A phenylalanine near the C-terminus of the target, a four helix bundle protein from a Planctomycetota bacterium, sits in a hydrophobic patch at one end of an otherwise rather polar site. The binder is an antibody Fv, with its heavy chain (HC) and light chain (LC) each numbered sequentially. Every structure and every effect on binding described here is computed, not measured.

Target: MRFEELRVWQEARKLVRDVHVALKHLRNDAGLGDQMRRAAISVVSNIAEGNDRGTSREFRQFLIIARGSCGELRAQLYVASDLGYLDEGRFTELTTQASVLSKMLSAFIASLTKQ

Starting Fv: VH: DVQLQESGPSLVKPSQTLSLTCSVTGDSITNDFWSWIRKFPGNRLEYMGYVYPNGDTDYNPSLKSRISITRDTSKNQYYLDLNSVTTEDTATYYCANLDNDYWGQGTLVTVSA VL: DIVLTQSPATLSVTPGNSVSLSCRASQSVFKVLHWYQQKSHESPRLLIKFASTLVSGIPSRFSGSGSGTDFTLSINSVETEDFGMYFCQQSLLSPQTFGGGTKLEIK

A model of the two together, with the target as the first chain:
Amino acid sequence: MRFEELRVWQEARKLVRDVHVALKHLRNDAGLGDQMRRAAISVVSNIAEGNDRGTSREFRQFLIIARGSCGELRAQLYVASDLGYLDEGRFTELTTQASVLSKMLSAFIASLTKQ
Amino acid sequence: DVQLQESGPSLVKPSQTLSLTCSVTGDSITNDFWSWIRKFPGNRLEYMGYVYPNGDTDYNPSLKSRISITRDTSKNQYYLDLNSVTTEDTATYYCANLDNDYWGQGTLVTVSA
Amino acid sequence: DIVLTQSPATLSVTPGNSVSLSCRASQSVFKVLHWYQQKSHESPRLLIKFASTLVSGIPSRFSGSGSGTDFTLSINSVETEDFGMYFCQQSLLSPQTFGGGTKLEIK
């Protein structure tokens, strides 16, 4: 299985692009933009690594990490909005996208549990 | 409760654009991903594509050059445009959100001269 | 694309008997496979999610099993309301795909 075929990876990849686009003009932000970009990249990177580790147990472990990074990004989006770095429309779009991705990750993680 | 309803023409001529509307009530379309699915006369189901919370789209590669999914968040509606239709596009079209098991009633669109 | 092959194409059964419907994926989808029922003139309805999780409100006579490439939907003691089409669907890999369906009909 190639990670490029995974829906959850494709959604994470799009989230990275959307975060970068939303933050491309951000200046004097005390490093928040860099942290948000790193959190978004961590989501996509952990999904790919978990897939390539070759076992369901390891895949599940990396998906849990990816979900954690998705939650970190979602929290940072609130901070960026509070500080005026994102307008309300951009904030709503990105937090919804991150929340849906987190739900997809949770469902996939649950599917890897032995029954 | 969330409800989806398709609307649009039931007959479209070959080479024209098939255009459908999905009206969503009970939730904002900015809160999830929304899709179009079609069922051909032989009961084959095809996932056509979906629209993101931010308006971006993903399309089934088999339709990529012909399909457009758009939305109007002020009307809480999303749309399907399928260009250059042939009789092979005759199907029942559903708006749906599979993750939550939301389906419209479906609308039969016949492509015929 | 992931091909989901359902068998048999048609299954005739007397009400009260039990049946099993098969879905085979062309590559592993883990447990990210779902079962839908569609009766004539109705929209599809989700029965089983993630291979084996019964959806709230679906009768307990429905059950699902399997993982990887081989999946089964079981109906214990078929009732007259159960006749119709059954589809499996995978949501792990893009594009999402459906099986060709199994028609459950009265014998």

That phenylalanine is Phe108, and the target's Met1, Leu6, Phe59 and Leu112 complete the patch. The LC covers it and hydrogen-bonds to the backbone of target Glu5 and Arg7. The HC faces the target helices carrying Glu11, Lys14 and Asp18, and Glu93, Thr96 and Val100. Each round mutates the parent, meaning the best design so far.

Round 1 changes LC phenylalanine 30 to asparagine and LC lysine 31 to arginine, and is predicted to weaken binding greatly. In the parent, the ring lies against target Met1, Phe59, Phe108 and Leu112, and the lysine against Ser111 and Gln115. The mutant cannot be placed reliably, so blaming the lost hydrophobic cover is only an inference.

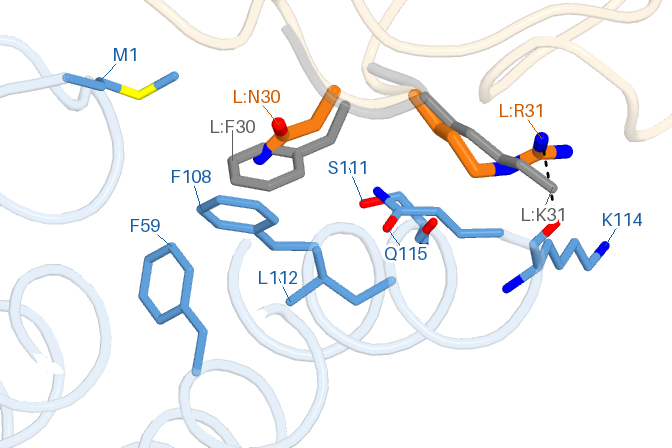
LC phenylalanine 30 to asparagine and lysine 31 to arginine near target Phe108 and Ser111, with old side chains gray, new ones orange and target residues blue. Here and below, any dashes link polar atoms that lie close in one sampled model; some don't hold up in repeat predictions, and the text doesn't count them.

In round 2, LC lysine 31 to asparagine is predicted to weaken binding. The amide hydrogen-bonds to the backbone of target Ser111 and Lys114, and LC Phe50 picks up Ser111. However, the lysine's packing goes and LC Phe30 loses target Phe108, which may outweigh those gains.

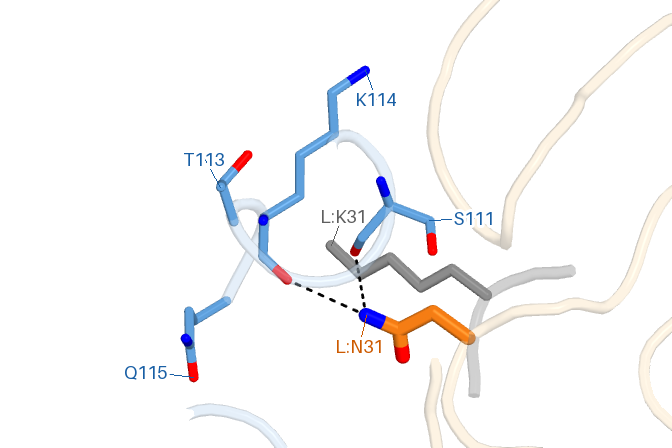
LC lysine 31 to asparagine, with target Ser111, Lys114 and Gln115.

Round 3, HC aspartate 56 to phenylalanine, leaves predicted binding about the same. A carboxylate close to target Asp18 gives way to a ring resting on it. Removing a like-charge pair ought to help, and the contacts do not explain why it makes no difference.

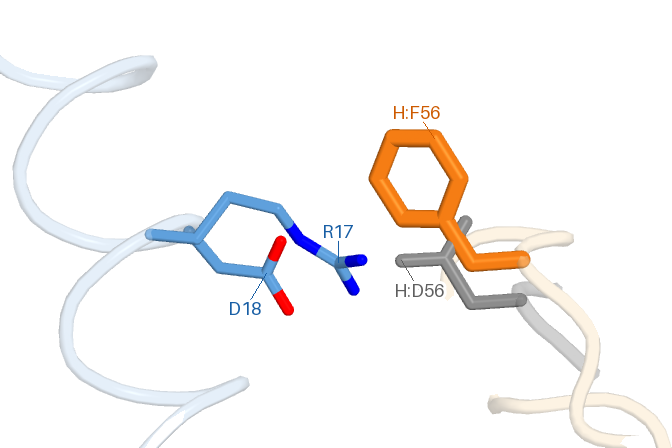
HC aspartate 56 to phenylalanine, with target Arg17 and Asp18.

Round 4 combines HC tyrosine 52 to glutamine with LC lysine 31 to glutamine, and predicted binding hardly moves. The tyrosine's hydrogen bonds to target Glu11 and Lys14 disappear, as does that from LC Ser94 to target Gln10, while LC Gln31 still reaches target Ser111. These polar bonds appear to be worth little, perhaps because water can replace them.

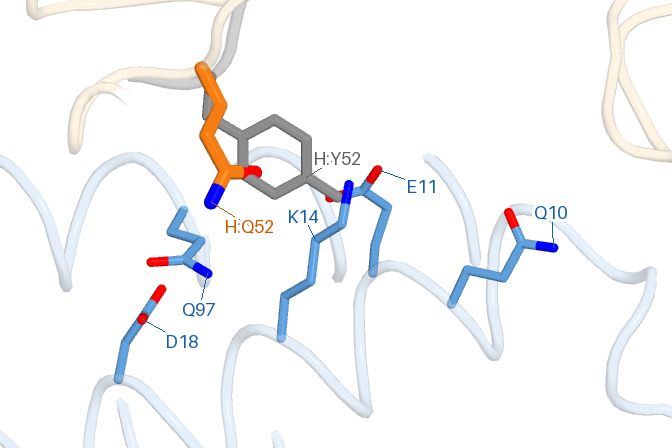
HC tyrosine 52 to glutamine, with target Glu11, Lys14 and Gln97.

HC asparagine 31 to serine, in round 5, has no appreciable effect on predicted binding. Either side chain only grazes target Thr96, and HC Tyr52 loses its bond to target Lys14 at no evident cost.

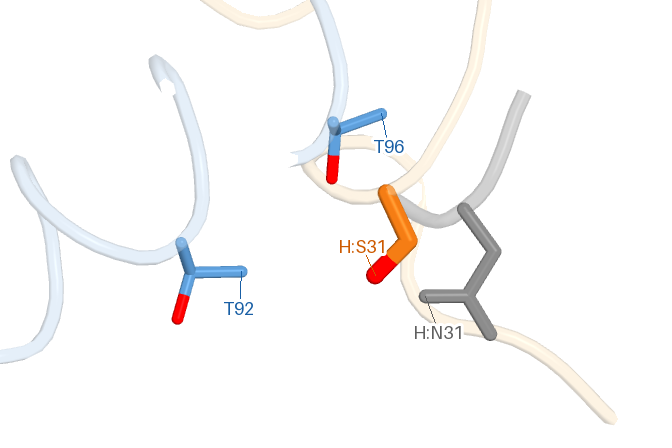
HC asparagine 31 to serine, with target Thr92 and Thr96.

With HC phenylalanine 33 to valine and LC valine 32 to alanine, the round 6 design is predicted to bind more weakly. The first mutation nearly abandons target Val100 and the second lets go of Phe108. Both remove hydrophobic contact, so either could be responsible. The starting design remains the parent.

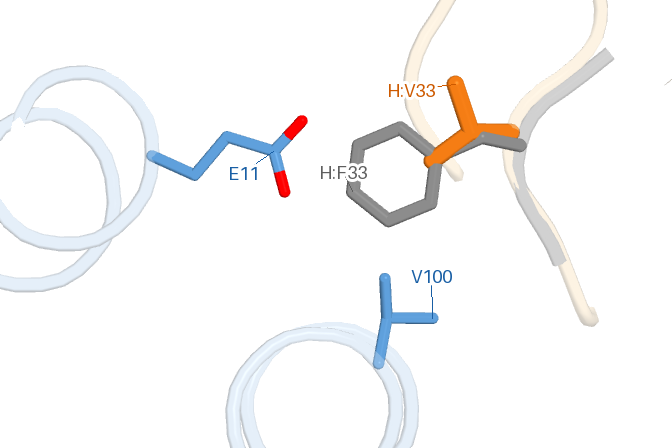
HC phenylalanine 33 to valine, with target Glu11 and Val100.

Round 7 changes LC phenylalanine 50 to glycine and LC leucine 93 to glutamate, and is predicted to weaken binding severely. The parent's ring covers target Ala107, and its leucine lies along Met1, Glu5 and Leu6. No trustworthy model of the mutant complex emerges, though lost packing and a new acid beside target Glu5 are plausible causes.

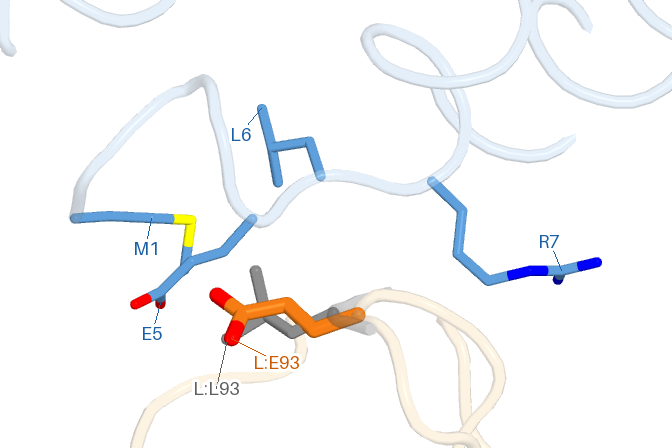
LC leucine 93 to glutamate, with target Met1, Glu5 and Leu6.

Round 8 changes HC aspartate 58 to threonine and LC serine 28 to threonine, and is predicted to strengthen binding. The aspartate's salt bridge to target Lys14 goes, but so does its charge beside Glu11. Target Lys14 also trades a hydrogen bond with HC Tyr52 for one with the HC Thr57 backbone. LC residue 28 only brushes target Met1 either way, so relief of repulsion seems the likelier cause, although neither mutation is tested alone. Both carry forward.

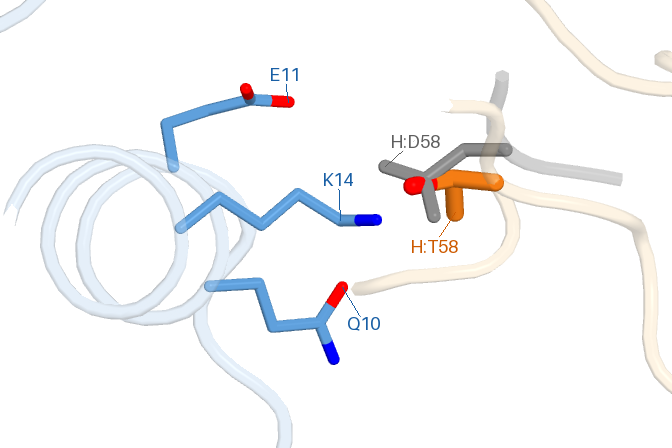
HC aspartate 58 to threonine, with target Glu11 and Lys14.

In round 9, LC phenylalanine 30 to tyrosine and LC serine 94 to alanine give a design predicted to bind more tightly. The tyrosine covers the same hydrophobic residues, and the alanine keeps the backbone bond to target Glu5 while dropping the hydrogen bond to Gln10. The contacts offer no clear reason for the gain. This design becomes the parent.

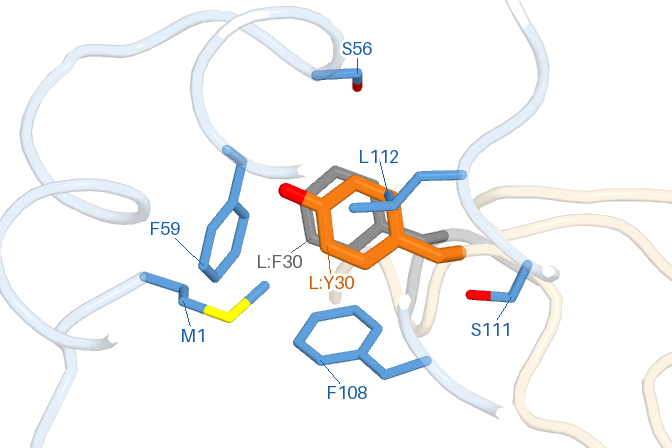
LC phenylalanine 30 to tyrosine, with target Met1, Phe59, Phe108 and Leu112.

HC proline 53 to valine, in round 10, is predicted to strengthen binding. Where proline meets only target Thr96, valine spans Glu93, Thr96 and Gln97. Its neighbours adjust too: HC Phe33 adds target Glu11 and Met104, and HC Tyr52 leaves target Glu11 and Lys14 for Val100. Freed from proline's ring, the loop may settle more snugly against this helix, exchanging polar contacts for nonpolar ones. The valine joins the parent.

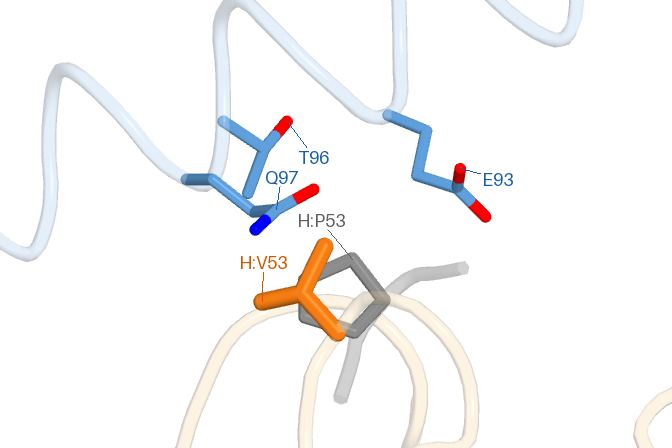
HC proline 53 to valine, with target Glu93, Thr96 and Gln97.

Round 11 makes LC lysine 31 to arginine alone, with predicted binding essentially unchanged. Arginine keeps target Ser111 and adds Lys114, but is not retained. Its neutrality here suggests that the loss in round 1 comes from LC position 30.

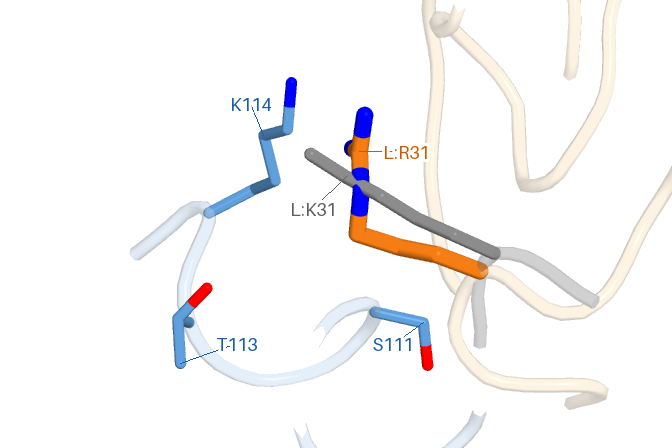
LC lysine 31 to arginine, with target Ser111 and Lys114.

Round 12 pairs HC phenylalanine 33 to valine with LC serine 91 to tryptophan, and the design is predicted to bind far more weakly. Valine cannot match the ring's reach across target Glu11, Val100 and Met104. Tryptophan finds target Ala107, but the backbone hydrogen bond to Arg7 is lost. HC Val53 and Asn54 also slip from target Glu93 and Gln97 respectively, so the damage seems spread over both chains.

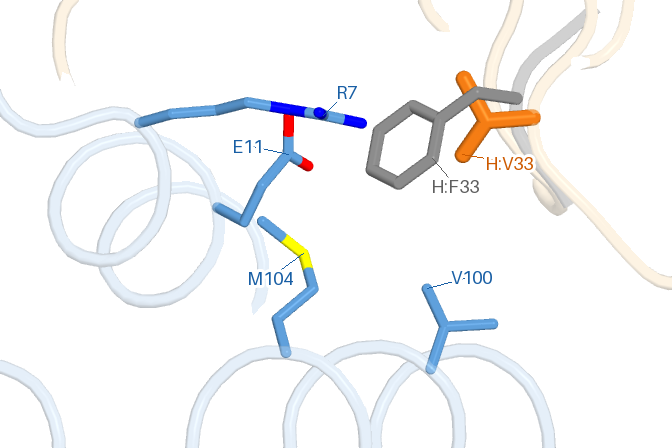
HC phenylalanine 33 to valine, with target Glu11, Val100 and Met104.

In round 13, HC tyrosine 52 to serine with LC tyrosine 30 to asparagine is predicted to weaken binding sharply. Serine gives up target Gln97 and Val100, and asparagine merely skims Met1, Phe59 and Phe108. Two rings go at once, but the echo of round 1 suggests that a small amide is a poor cover for the hydrophobic patch.

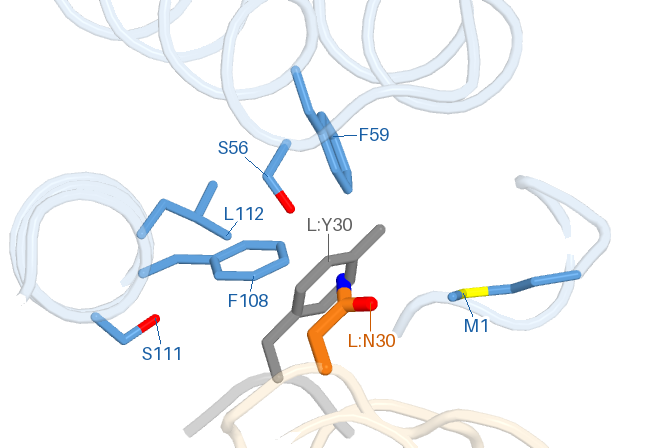
LC tyrosine 30 to asparagine, with target Met1, Phe59, Phe108 and Leu112.

Round 14, LC tyrosine 30 to isoleucine plus LC glutamine 96 to glutamate, is predicted to weaken binding greatly. Isoleucine holds target Met1, Phe59 and Phe108 but misses Leu112, while glutamate stays against Arg7 and gains a salt bridge to it. The patch may need a broad ring, or the new charge may cost more to desolvate than it returns.

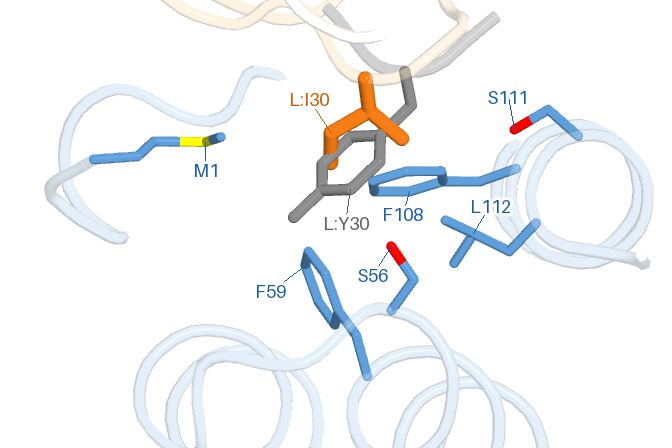
LC tyrosine 30 to isoleucine, with target Met1, Phe59, Phe108 and Leu112.

After HC phenylalanine 33 to isoleucine and LC alanine 94 to serine, the round 15 design is predicted to bind more weakly. Isoleucine retains target Val100 but not Glu11 or Met104, and HC Val53 loses target Glu93. Serine keeps the backbone bond to target Glu5, yet it undoes part of round 9 and may share the blame.

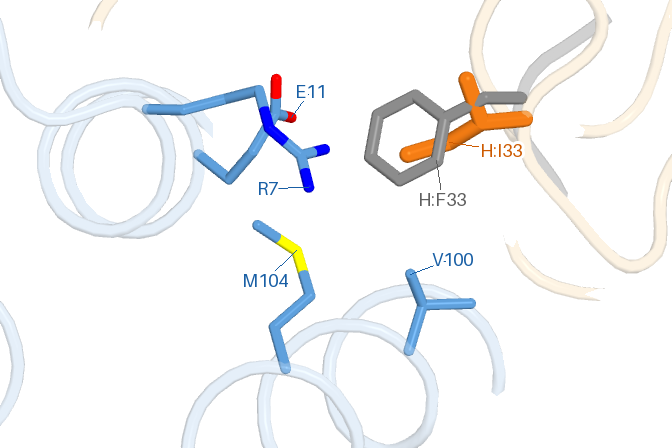
HC phenylalanine 33 to isoleucine, with target Glu11, Val100 and Met104.

Round 16 brings HC phenylalanine 33 to tryptophan and HC threonine 58 to asparagine, which together are predicted to weaken binding. The larger ring meets the same target residues, but asparagine lacks the hydrogen bond that threonine makes to target Lys14 in the current parent. HC Val53 again loses target Glu93. Either the added bulk or the missing bond could account for the result.

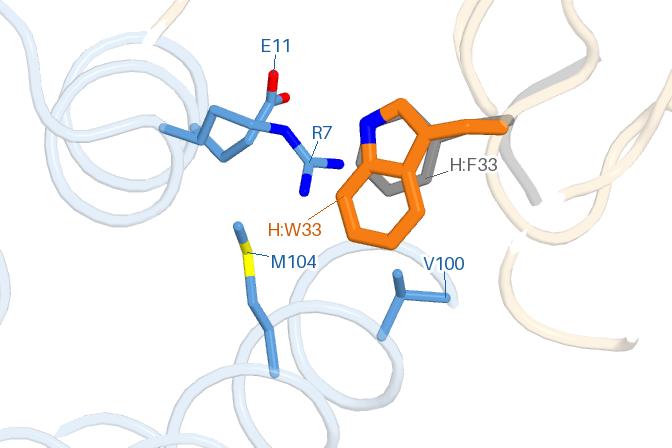
HC phenylalanine 33 to tryptophan, with target Glu11, Val100 and Met104.

In round 17, HC phenylalanine 33 to glutamine and LC alanine 94 to tryptophan are predicted to weaken binding. Glutamine scarcely reaches target Val100, and HC Tyr52 shifts from there to target Glu11. Tryptophan keeps the backbone bond and leans on target Gln10, and HC Asp99 gains a salt bridge to target Arg7. Those additions apparently fail to repay the lost hydrophobic packing.

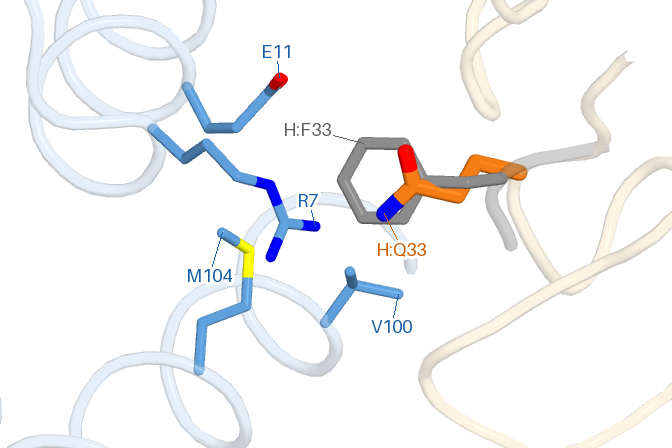
HC phenylalanine 33 to glutamine, with target Arg7, Val100 and Met104.

With LC tyrosine 30 to aspartate and LC serine 91 to isoleucine, the round 18 design is predicted to bind much more weakly. Aspartate keeps only target Leu112, whereas isoleucine preserves the backbone bond to Arg7. A short, charged side chain on the hydrophobic patch is the likelier culprit, though bulk at LC position 91 may contribute.

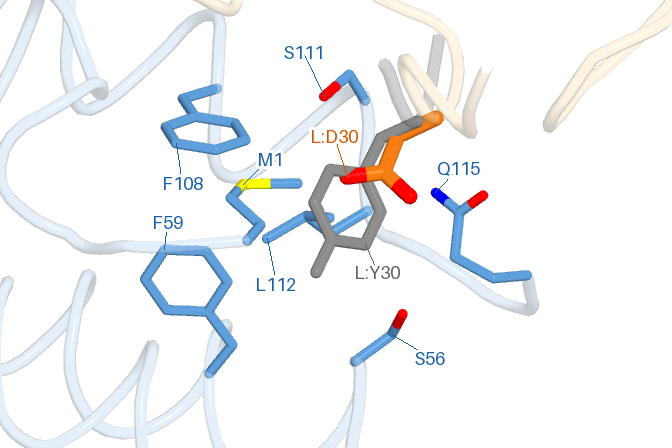
LC tyrosine 30 to aspartate, with target Met1, Phe59, Phe108 and Leu112.

The best design is the one from round 10, predicted to bind far more tightly than the start. It carries HC Val53 and Thr58 with LC Thr28, Tyr30 and Ala94.

Final Fv: VH: DVQLQESGPSLVKPSQTLSLTCSVTGDSITNDFWSWIRKFPGNRLEYMGYVYVNGDTTYNPSLKSRISITRDTSKNQYYLDLNSVTTEDTATYYCANLDNDYWGQGTLVTVSA VL: DIVLTQSPATLSVTPGNSVSLSCRASQTVYKVLHWYQQKSHESPRLLIKFASTLVSGIPSRFSGSGSGTDFTLSINSVETEDFGMYFCQQSLLAPQTFGGGTKLEIK

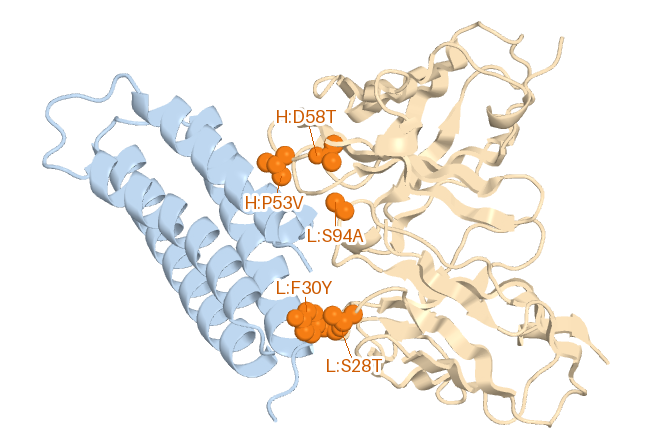
The final complex, with the target pale blue, the binder pale orange and side chains that differ from the start as orange spheres.

The predictions favor an aromatic ring on each of the target's hydrophobic surfaces: LC Tyr30 over target Met1, Phe59, Phe108 and Leu112, and HC Phe33 over target Val100 and Met104. Every design with a nonaromatic residue at either position fares worse, as does the one with HC Trp33, though each carries a second mutation. LC Val32, Phe50, Leu92 and Leu93 supply the surrounding packing, and the backbone of LC residues 91, 92 and 94 holds target Arg7 and Glu5.

Valine in place of proline at HC position 53 is the one gain traced to a single mutation. The predictions also lean toward a neutral threonine at HC position 58, near target Glu11 and Lys14, and a long polar side chain at LC position 31. They argue against trimming the hydrophobic residues and, more tentatively, against bulk at LC position 91 or acids at LC positions 30, 93 and 96. On this target, an extra hydrogen bond or salt bridge is not expected to make up for lost aromatic packing.